# Nanobody variants against a HicA family toxin

The target is a type II toxin-antitoxin system HicA family toxin from Alphaproteobacteria.

Target sequence: MSRPDRLLDAMRSNPRDWRIDDVATVCAASGVACTPPRKGSHYKVKHQGMAEILTIPAHRPIKPIYIRALVRFIDAVRESET

Starting nanobody, numbered sequentially rather than by an antibody scheme: EVKLVESGGGLVQPGGSLRLSCAASGRISSIPYTGWYRQTPGKQRDLVAGIIIFGLREYGDSVKGRFTISRDNTKNTVYLQMNSLKPEDTAVYYCAADIILEDDGDWYEYWGQGTQVTVSS

Structure prediction before any mutation:
């Protein structure tokens, strides 16, 4: 199991106390864009296989509901690529 | 100026229902998160329910199955449907939201002033 896969599993198990750098790491490992804002403090999480774009504020700590949404997003991306 | 306005609180008998509303107004680009929290005197503020813009919801353990959070995308309004109310649901209920402003695109946390819910016979 790769380090990014362990990180994603950790987020799934406990969505508390994660940072935007962790979000960027799991996104990069899954081919998911995690684009910093041109202004402001929210990141856009998107993938060409997904109609939705997630907006995740980088403010620490990131609310657990955003982490759970990220995990669902990445899981959906991985399923669409099989 | 951004404001969150709660409504729908009041006095209700055990087993009854209330619907709380949280309406956001101002120069708002988007509202990624809205949540309901409640507080009794001398206690910390507890999560009741939260909703993110793409429909993922969460609930406090004591309200699962009885409360439902929902969003009206056309009105910037989030609702909390409260069914099967119990005396222990008595609290001040606060709406809170993560809001991205039109002016600077920045992210801010806002709170309403709270609405009293009282469940007693």
């Amino acid at each position: 199991m790769s380090r990014p896969d362990r990180l994603l599993d950790a987020m799934r198990s406990n969505p508390r106390d994660w940072r935007i750098d962790d979000v960027a790491t799991v996104c990069a490992a899954s081919g998911v864009a995690c684009t910093p804002p041109r202004k402001g403090s929210h990141y856009k999480v998107k993938h060409q296989g997904m109609a939705e774009i997630l907006t995740i504020p980088a403010h620490r700590p990131i609310k657990p509901i955003y982490i759970r949404a990220l995990v669902r997003f990445i899981d959906a991306v991985r399923e669409s690529e099989t | 100026e951004v404001k969150l306005v709660e409504s729908g609180g009041g006095l209700v008998q055990p087993g009854g229902s209330l619907r709380l509303s949280c309406a956001a107004s101002g120069r708002i680009s988007s509202i990624p998160y809205t949540g309901w929290y409640r507080q009794t005197p001398g206690k910390q503020r507890d999560l009741v329910a939260g909703i993110i813009i793409f429909g993922l919801r969460e609930y406090g353990d004591s309200v699962k199955g009885r409360f439902t959070i929902s969003r009206d995308n056309t009105k910037n309004t989030v609702y909390l449907q409260m069914n099967s109310l119990k005396p222990e649901d008595t609290a001040v209920y606060y709406c809170a939201a993560d809001i991205i402003l039109e002016d600077d695109g920045d992210w801010y946390e806002y709170w309403g002033q709270g609405t009293q819910v009282t469940v007693s016979s």

All structures and binding effects described here are computed, and none is measured.

(1) The first candidate changes binder Pro32 to Leu in CDR1, where the proline only grazes target Thr55 and Tyr66. The predicted effect is positive, and this becomes the parent, the design on which further mutations are made and judged. Leu32 packs against target Thr55, Pro57 and Tyr66, while binder Trp107 gains a hydrogen bond to target Ser41. The longer nonpolar side chain probably fills space that proline leaves open.

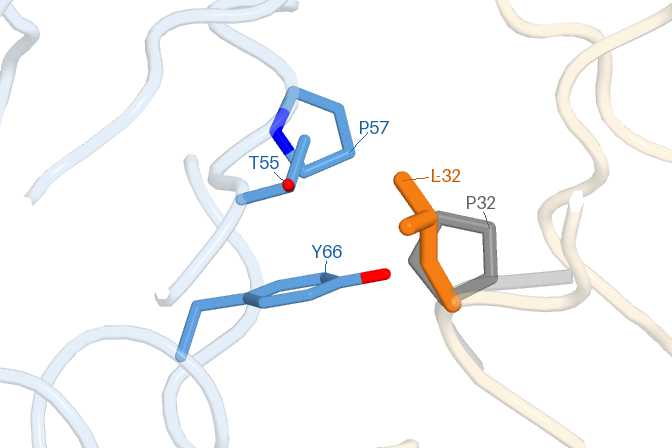
Pro32 to Leu beside target Thr55, Pro57 and Tyr66, with the old side chain gray, the new one orange and target residues blue. Only one of the repeated predictions is pictured each time, with dashes for its possible hydrogen bonds; a bond that most other predictions lack is treated as absent in the text.

(2) Asp106 to Thr alters a CDR3 residue that rests on target Gly40 and hydrogen-bonds to the backbone of Ser41. The candidate is level with the parent by the score and is not kept. Threonine makes only faint contact with target Gly40, Ser41 and His42, which suggests that the aspartate's interactions contribute little.

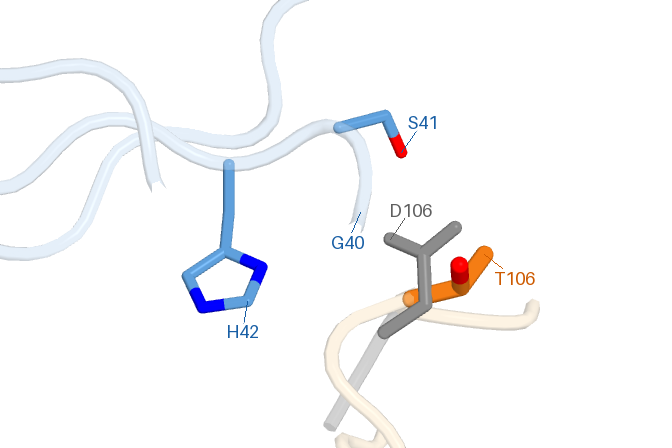
Asp106 to Thr, with target Gly40, Ser41 and His42.

(3) Leu32 to His replaces the CDR1 leucine lying against target Thr55, Pro57 and Tyr66. The mutation is predicted to diminish binding, so leucine stays. Histidine still meets Thr55 and Tyr66 but loses Pro57, and its flat, polar ring may fit this patch less well than a branched hydrocarbon.

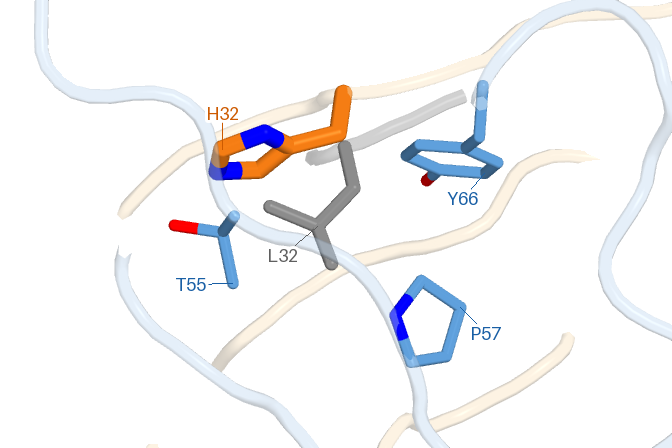
Leu32 to His, with target Thr55, Pro57 and Tyr66.

(4) Asp104 to Asn removes a charge from a CDR3 residue that just brushes target Lys39. Predicted binding is essentially unchanged, and the parent stands. Asparagine has no lasting contact with the target, so the negative charge here appears dispensable despite the nearby lysine.

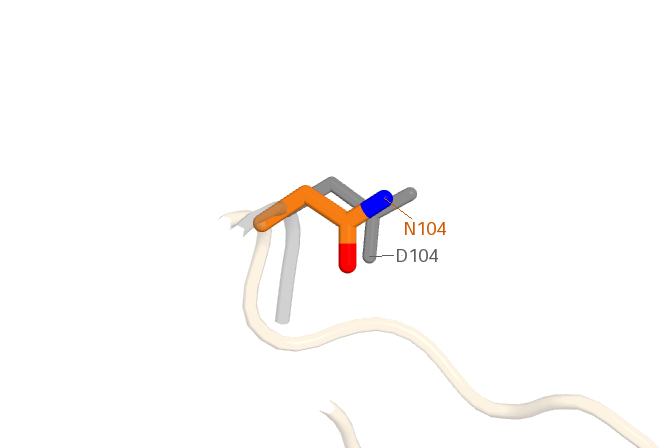
Asp104 to Asn, with no target residue near enough to draw.

(5) This candidate combines Tyr33 to Met in CDR1 with Trp107 to His in CDR3. The tyrosine lies against target Lys63 and Ile65, while the tryptophan hydrogen-bonds to target Ser41 and covers His42, Pro57 and His59. The pair is computed to be unfavorable and is dropped. In a shifted pose, Met33 meets target Ile65 and Tyr66, and His107 sits against target His42, Lys44 and Thr55, with a hydrogen bond between its backbone and that of Ser41. Binder Ile52 gains target Ala69, and binder Ile53 gains target Leu54 and Phe73. However, binder Leu32 loses target Pro57 and Tyr66, and binder Leu56 loses target Ile65. Removing the broad tryptophan ring may let the nanobody slide, but neither mutation is tested alone.

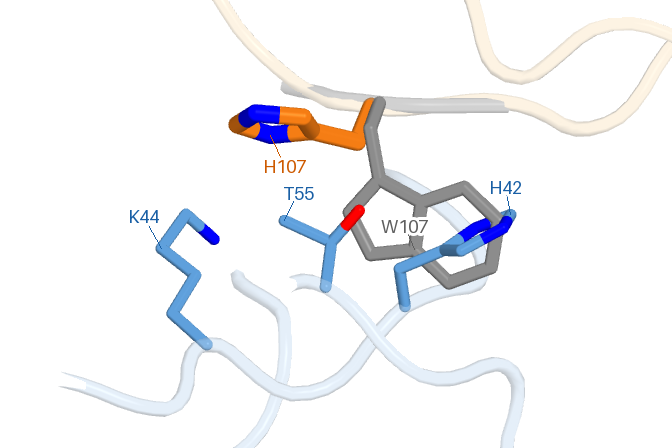
Trp107 to His, with the old binder laid onto the new pose beside target His42, Lys44 and Thr55.

(6) Leu32 to Gly in CDR1 comes with Gly50 to Ala in CDR2. The leucine contacts target Thr55, Pro57 and Tyr66, whereas Gly50 hardly reaches target Ile65. The result is inferior to the parent by the score. Neither new residue holds a contact with the target, and the nanobody adopts a different pose. Loss of the leucine's packing is a plausible cause, though the alanine may contribute.

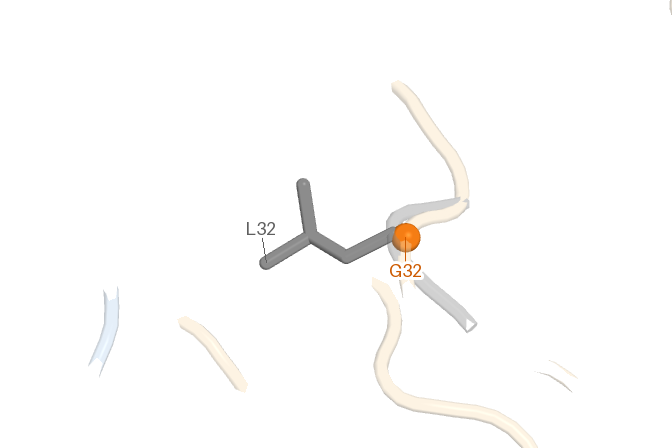
Leu32 to Gly, with the old binder laid onto the new pose and no target residue close enough to show.

(7) Ile52 to Tyr changes a CDR2 side chain that sits against target Ile65. The predicted effect is strongly negative, and isoleucine is retained. The complex cannot be modelled with confidence, so no new contacts can be assigned. One possibility is that the long, rigid ring does not fit where isoleucine meets the target helix.

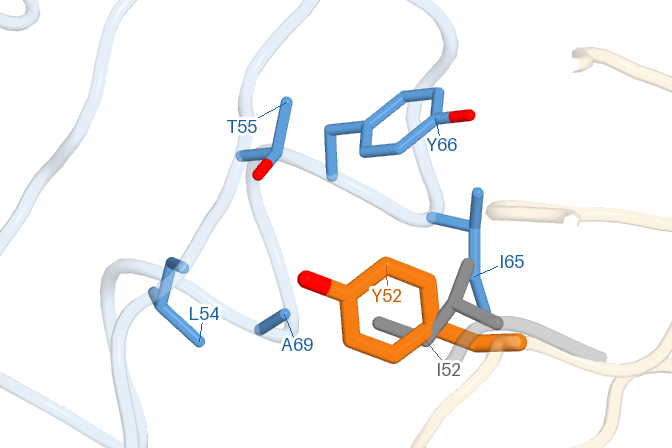
Ile52 to Tyr, with target Leu54, Thr55, Ile65, Tyr66 and Ala69.

(8) Gly105 to Asp adds an acidic side chain in CDR3, where glycine skims target Lys39 and His42. The mutation is computed to be neutral and is not carried forward. Aspartate makes the same marginal contacts, suggesting that a negative charge gains little from merely being near this basic loop.

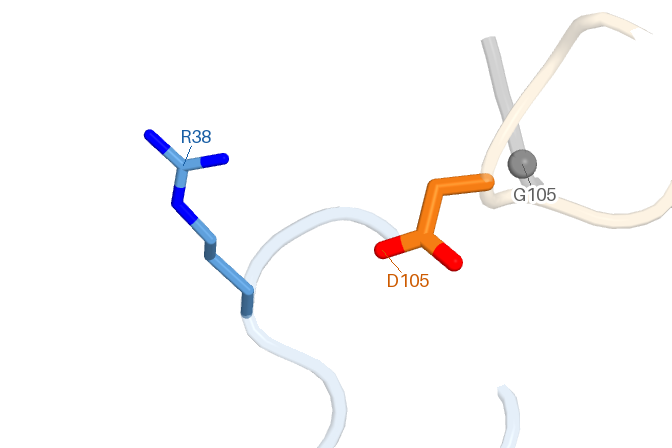
Gly105 to Asp, with target Arg38.

(9) Tyr33 to Trp in CDR1 is paired with Gly105 to Thr in CDR3. The tyrosine leans on target Lys63 and Ile65, and the glycine lightly touches target Lys39 and His42. By the score there is little to separate this candidate from the parent, which remains. Trp33 packs against target Lys63 and Tyr66, while Thr105 only grazes target Lys39 and Gly40. Another large aromatic seems acceptable at position 33, although the mutations could be offsetting each other.

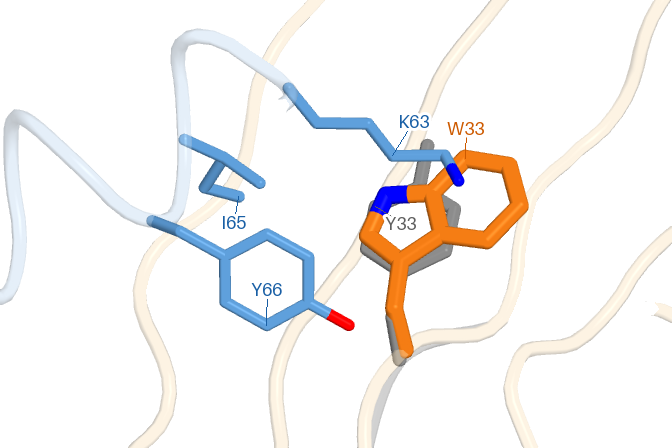
Tyr33 to Trp, with target Lys63, Ile65 and Tyr66.

(10) Binder Phe54 to Leu in CDR2 accompanies Asp106 to Glu in CDR3. The phenylalanine rests on target Glu52, and the aspartate contacts target Gly40 and hydrogen-bonds to the Ser41 backbone. Together the mutations are predicted to boost binding, and both pass into the new parent. Binder Leu54 keeps target Glu52 and also reaches the target's own Leu54, while Glu106 lies against target Lys39. Binder Leu32 loses its contact with target Tyr66. The gain could come from leucine meeting leucine, from a longer acid reaching the basic loop, or from both.

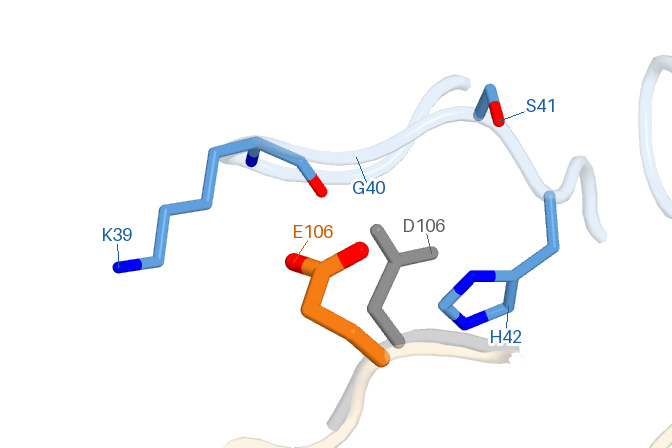
Asp106 to Glu, with target Lys39, Gly40, Ser41 and His42.

(11) Ile51 to Glu puts a charge at a CDR2 position with only marginal contact to target Ile65. This candidate is far inferior by the score and is discarded. Glutamate is similarly marginal, and binder Leu54 loses target Leu54. These small changes hardly explain so large an effect. The residue at this position usually points into a nanobody's core, so a buried charge may disturb the support for CDR2.

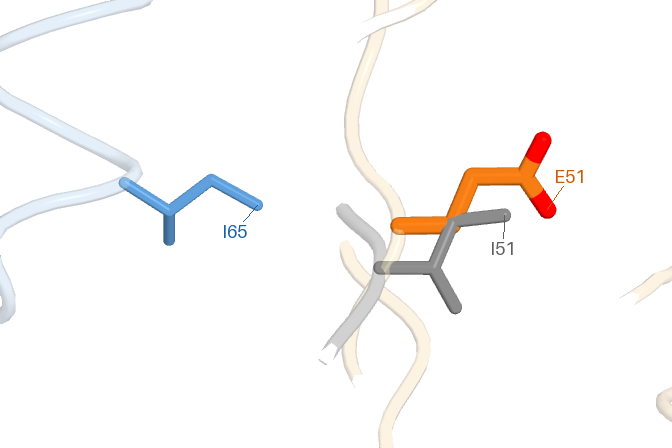
Ile51 to Glu, with target Ile65.

(12) Asp98 to Thr replaces a CDR3 residue that forms a salt bridge with target Lys63, hydrogen-bonds to His59 and Tyr66, and touches Pro57. The mutation is computed to be highly unfavorable, so aspartate stays. No reliable pose emerges for the candidate. Uncharged threonine cannot form the salt bridge, and the surrounding polar network probably depends on the carboxylate too.

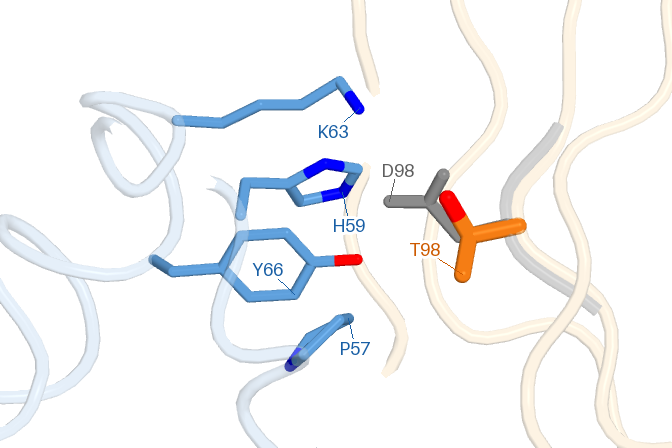
Asp98 to Thr, laid onto the earlier design's pose, with target Pro57, His59, Lys63 and Tyr66.

(13) Ile52 to Thr in CDR2 is combined with Glu106 to Asp in CDR3. In the parent, the isoleucine packs against target Ile65 and Tyr66, and the glutamate against target Lys39. The predicted effect is negative, and neither mutation is kept. Thr52 holds only Ile65, Asp106 returns to target Gly40 and the Ser41 backbone, and binder Leu54 parts from target Leu54. Reduced nonpolar packing and the shorter acid are both plausible costs.

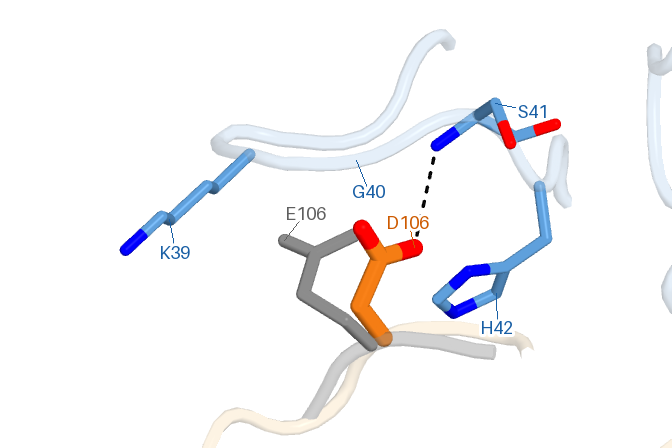
Glu106 to Asp, with target Lys39, Gly40, Ser41 and His42.

(14) Tyr33 to Ser exchanges the CDR1 ring that contacts target Lys63 and Ile65 for a small polar group. It is predicted to diminish binding, leaving the parent in place. Serine touches and hydrogen-bonds to target Tyr66, and binder Asp98 and Glu109 both gain packing against target His59. These additions apparently do not make up for the surface that the ring covers.

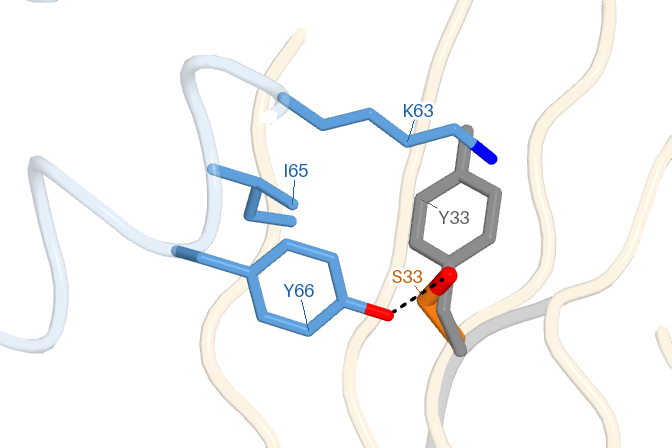
Tyr33 to Ser, with target Lys63, Ile65 and Tyr66.

(15) Leu32 to His is tried on the current parent, where the leucine rests on target Thr55 and Pro57. Here the predicted effect is strongly negative, and leucine is kept. Histidine hydrogen-bonds to target Thr55 and packs against Thr55 and Tyr66, while binder Ile52 gains target Ala69. As in candidate 3, the Pro57 contact disappears, pointing to a preference for nonpolar packing there. The contacts do not explain why the penalty is larger this time.

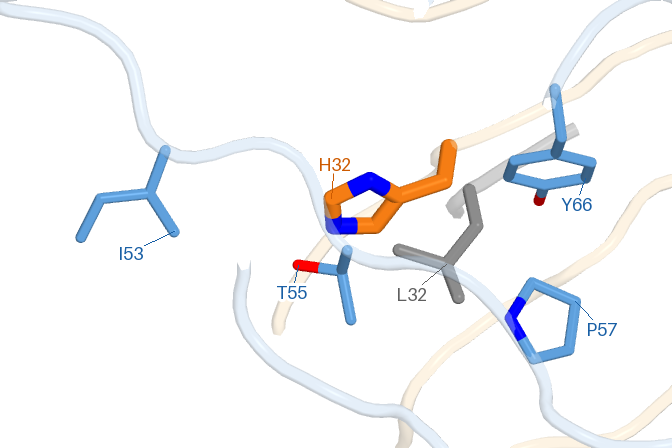
Leu32 to His, with target Ile53, Thr55, Pro57 and Tyr66.

(16) Gly50 to Asp adds a side chain in CDR2, where glycine scarcely touches target Ile65. The predicted effect is negligible, so the parent is unchanged. Aspartate packs against Ile65 and binder Asp98 gains packing with target His59, but binder Ile100 loses target His42. The gains and the loss may roughly cancel.

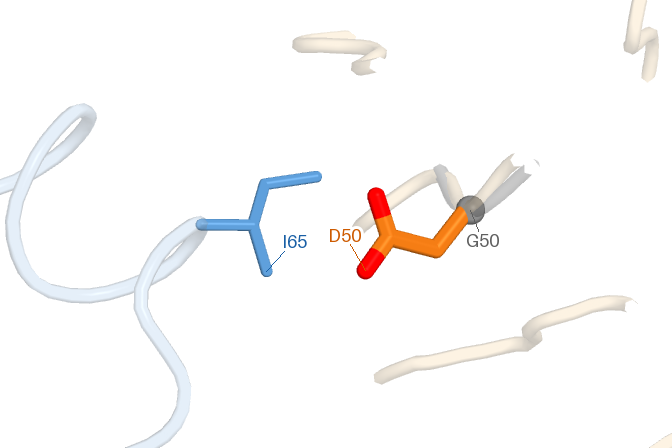
Gly50 to Asp, with target Ile65.

(17) Tyr108 to His alters a CDR3 residue with no persistent target contact. The candidate is superior by the score and becomes the parent. Histidine does not engage the target either, but its neighbors adjust. Binder Glu106 now packs against and hydrogen-bonds to target Ser41, and binder Trp107 gains a backbone hydrogen bond to that serine while losing target His42. The benefit is probably indirect, arising from how CDR3 settles against the target loop.

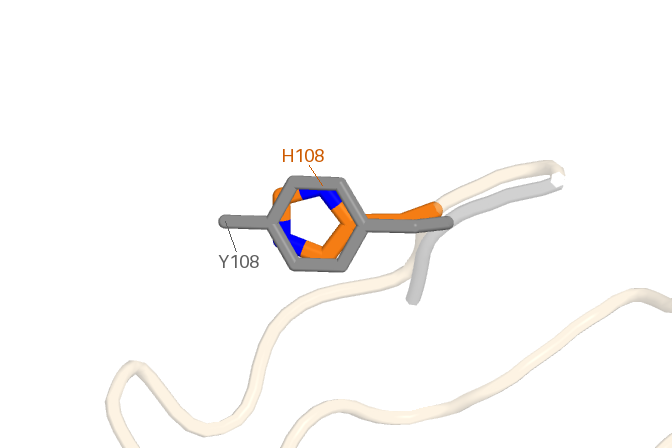
Tyr108 to His, with no target residue within drawing range.

(18) Glu106 to Asn changes a CDR3 residue that now lies along target Arg38, Lys39 and Ser41. It forms a salt bridge with Arg38 and hydrogen bonds to Ser41 and the Lys39 backbone. The mutation is computed to be unfavorable and is not adopted. Asparagine keeps only the Ser41 interactions, while binder Trp107 alters its hydrogen bonding to that serine and regains target His42. Glutamate's combination of reach and charge seems to matter, since the shorter aspartate does no better than threonine in candidate 2.

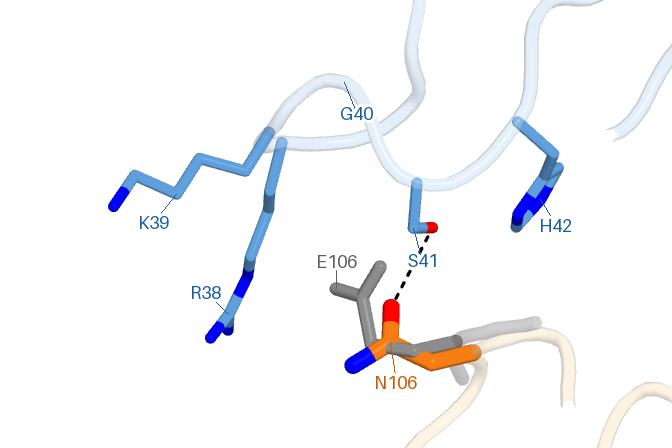
Glu106 to Asn, with target Arg38, Lys39, Gly40, Ser41 and His42.

(19) Gly50 to Ser and Ile51 to Leu change adjacent CDR2 residues, each in slight contact with target Ile65. The pair is predicted to diminish binding, and the parent is retained. Both new residues still only brush Ile65, and binder Glu58 gains a salt bridge with target Arg68. The contacts do not account for the decline, which might reflect altered packing within the nanobody.

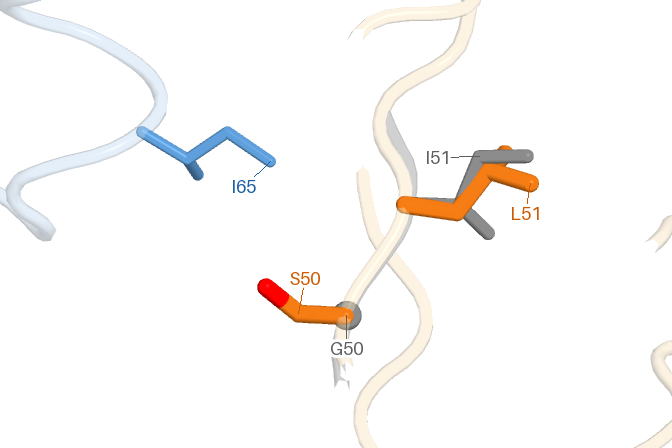
Gly50 to Ser and Ile51 to Leu, with target Ile65.

The best design overall is candidate 17, which carries Pro32 to Leu, Phe54 to Leu, Asp106 to Glu and Tyr108 to His. It is far superior to the starting nanobody by the score, and its interface is predicted with confidence.

Final sequence: EVKLVESGGGLVQPGGSLRLSCAASGRISSILYTGWYRQTPGKQRDLVAGIIILGLREYGDSVKGRFTISRDNTKNTVYLQMNSLKPEDTAVYYCAADIILEDDGEWHEYWGQGTQVTVSS

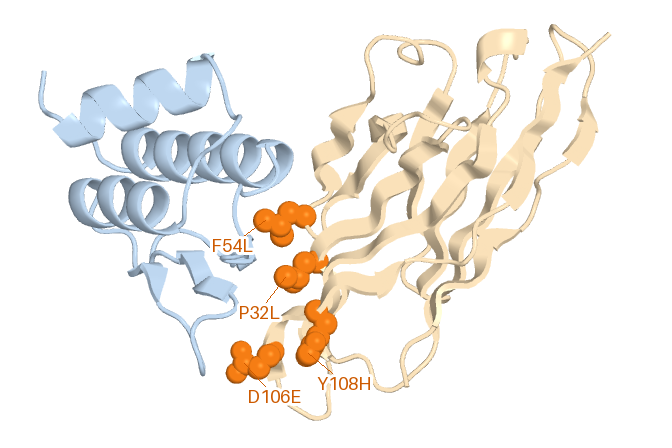
The whole final complex, with the target pale blue, the binder pale orange and side chains that differ from the start as orange spheres.

Against this target, the predictions favor nonpolar packing on the helix around Ile65 and Tyr66 and on the nearby strand. In CDR1, that means leucine at binder position 32, reaching target Pro57, and a large aromatic at 33 beside target Lys63. In CDR2, Ile52 and Leu56 cover the helix, and binder Leu54 meets target Glu52 and Leu54, although its benefit is seen only together with Glu106.

The predictions also favor acids placed to pair directly with the target's basic loop residues: binder Asp98 with target Lys63, and binder Glu106 with target Arg38. Elsewhere in CDR3, Trp107 spans target Ser41, Pro57 and His59, Ile100 rests on target His42, and histidine at 108 appears to help indirectly.

The changes computed to cost most are tyrosine at binder position 52, glutamate at 51, threonine at 98 and, on one of its two parents, histidine at 32. Serine at 33 and asparagine at 106 are also disfavored. Removing the charge at 104, or adding an acid at 50 or 105, makes little predicted difference.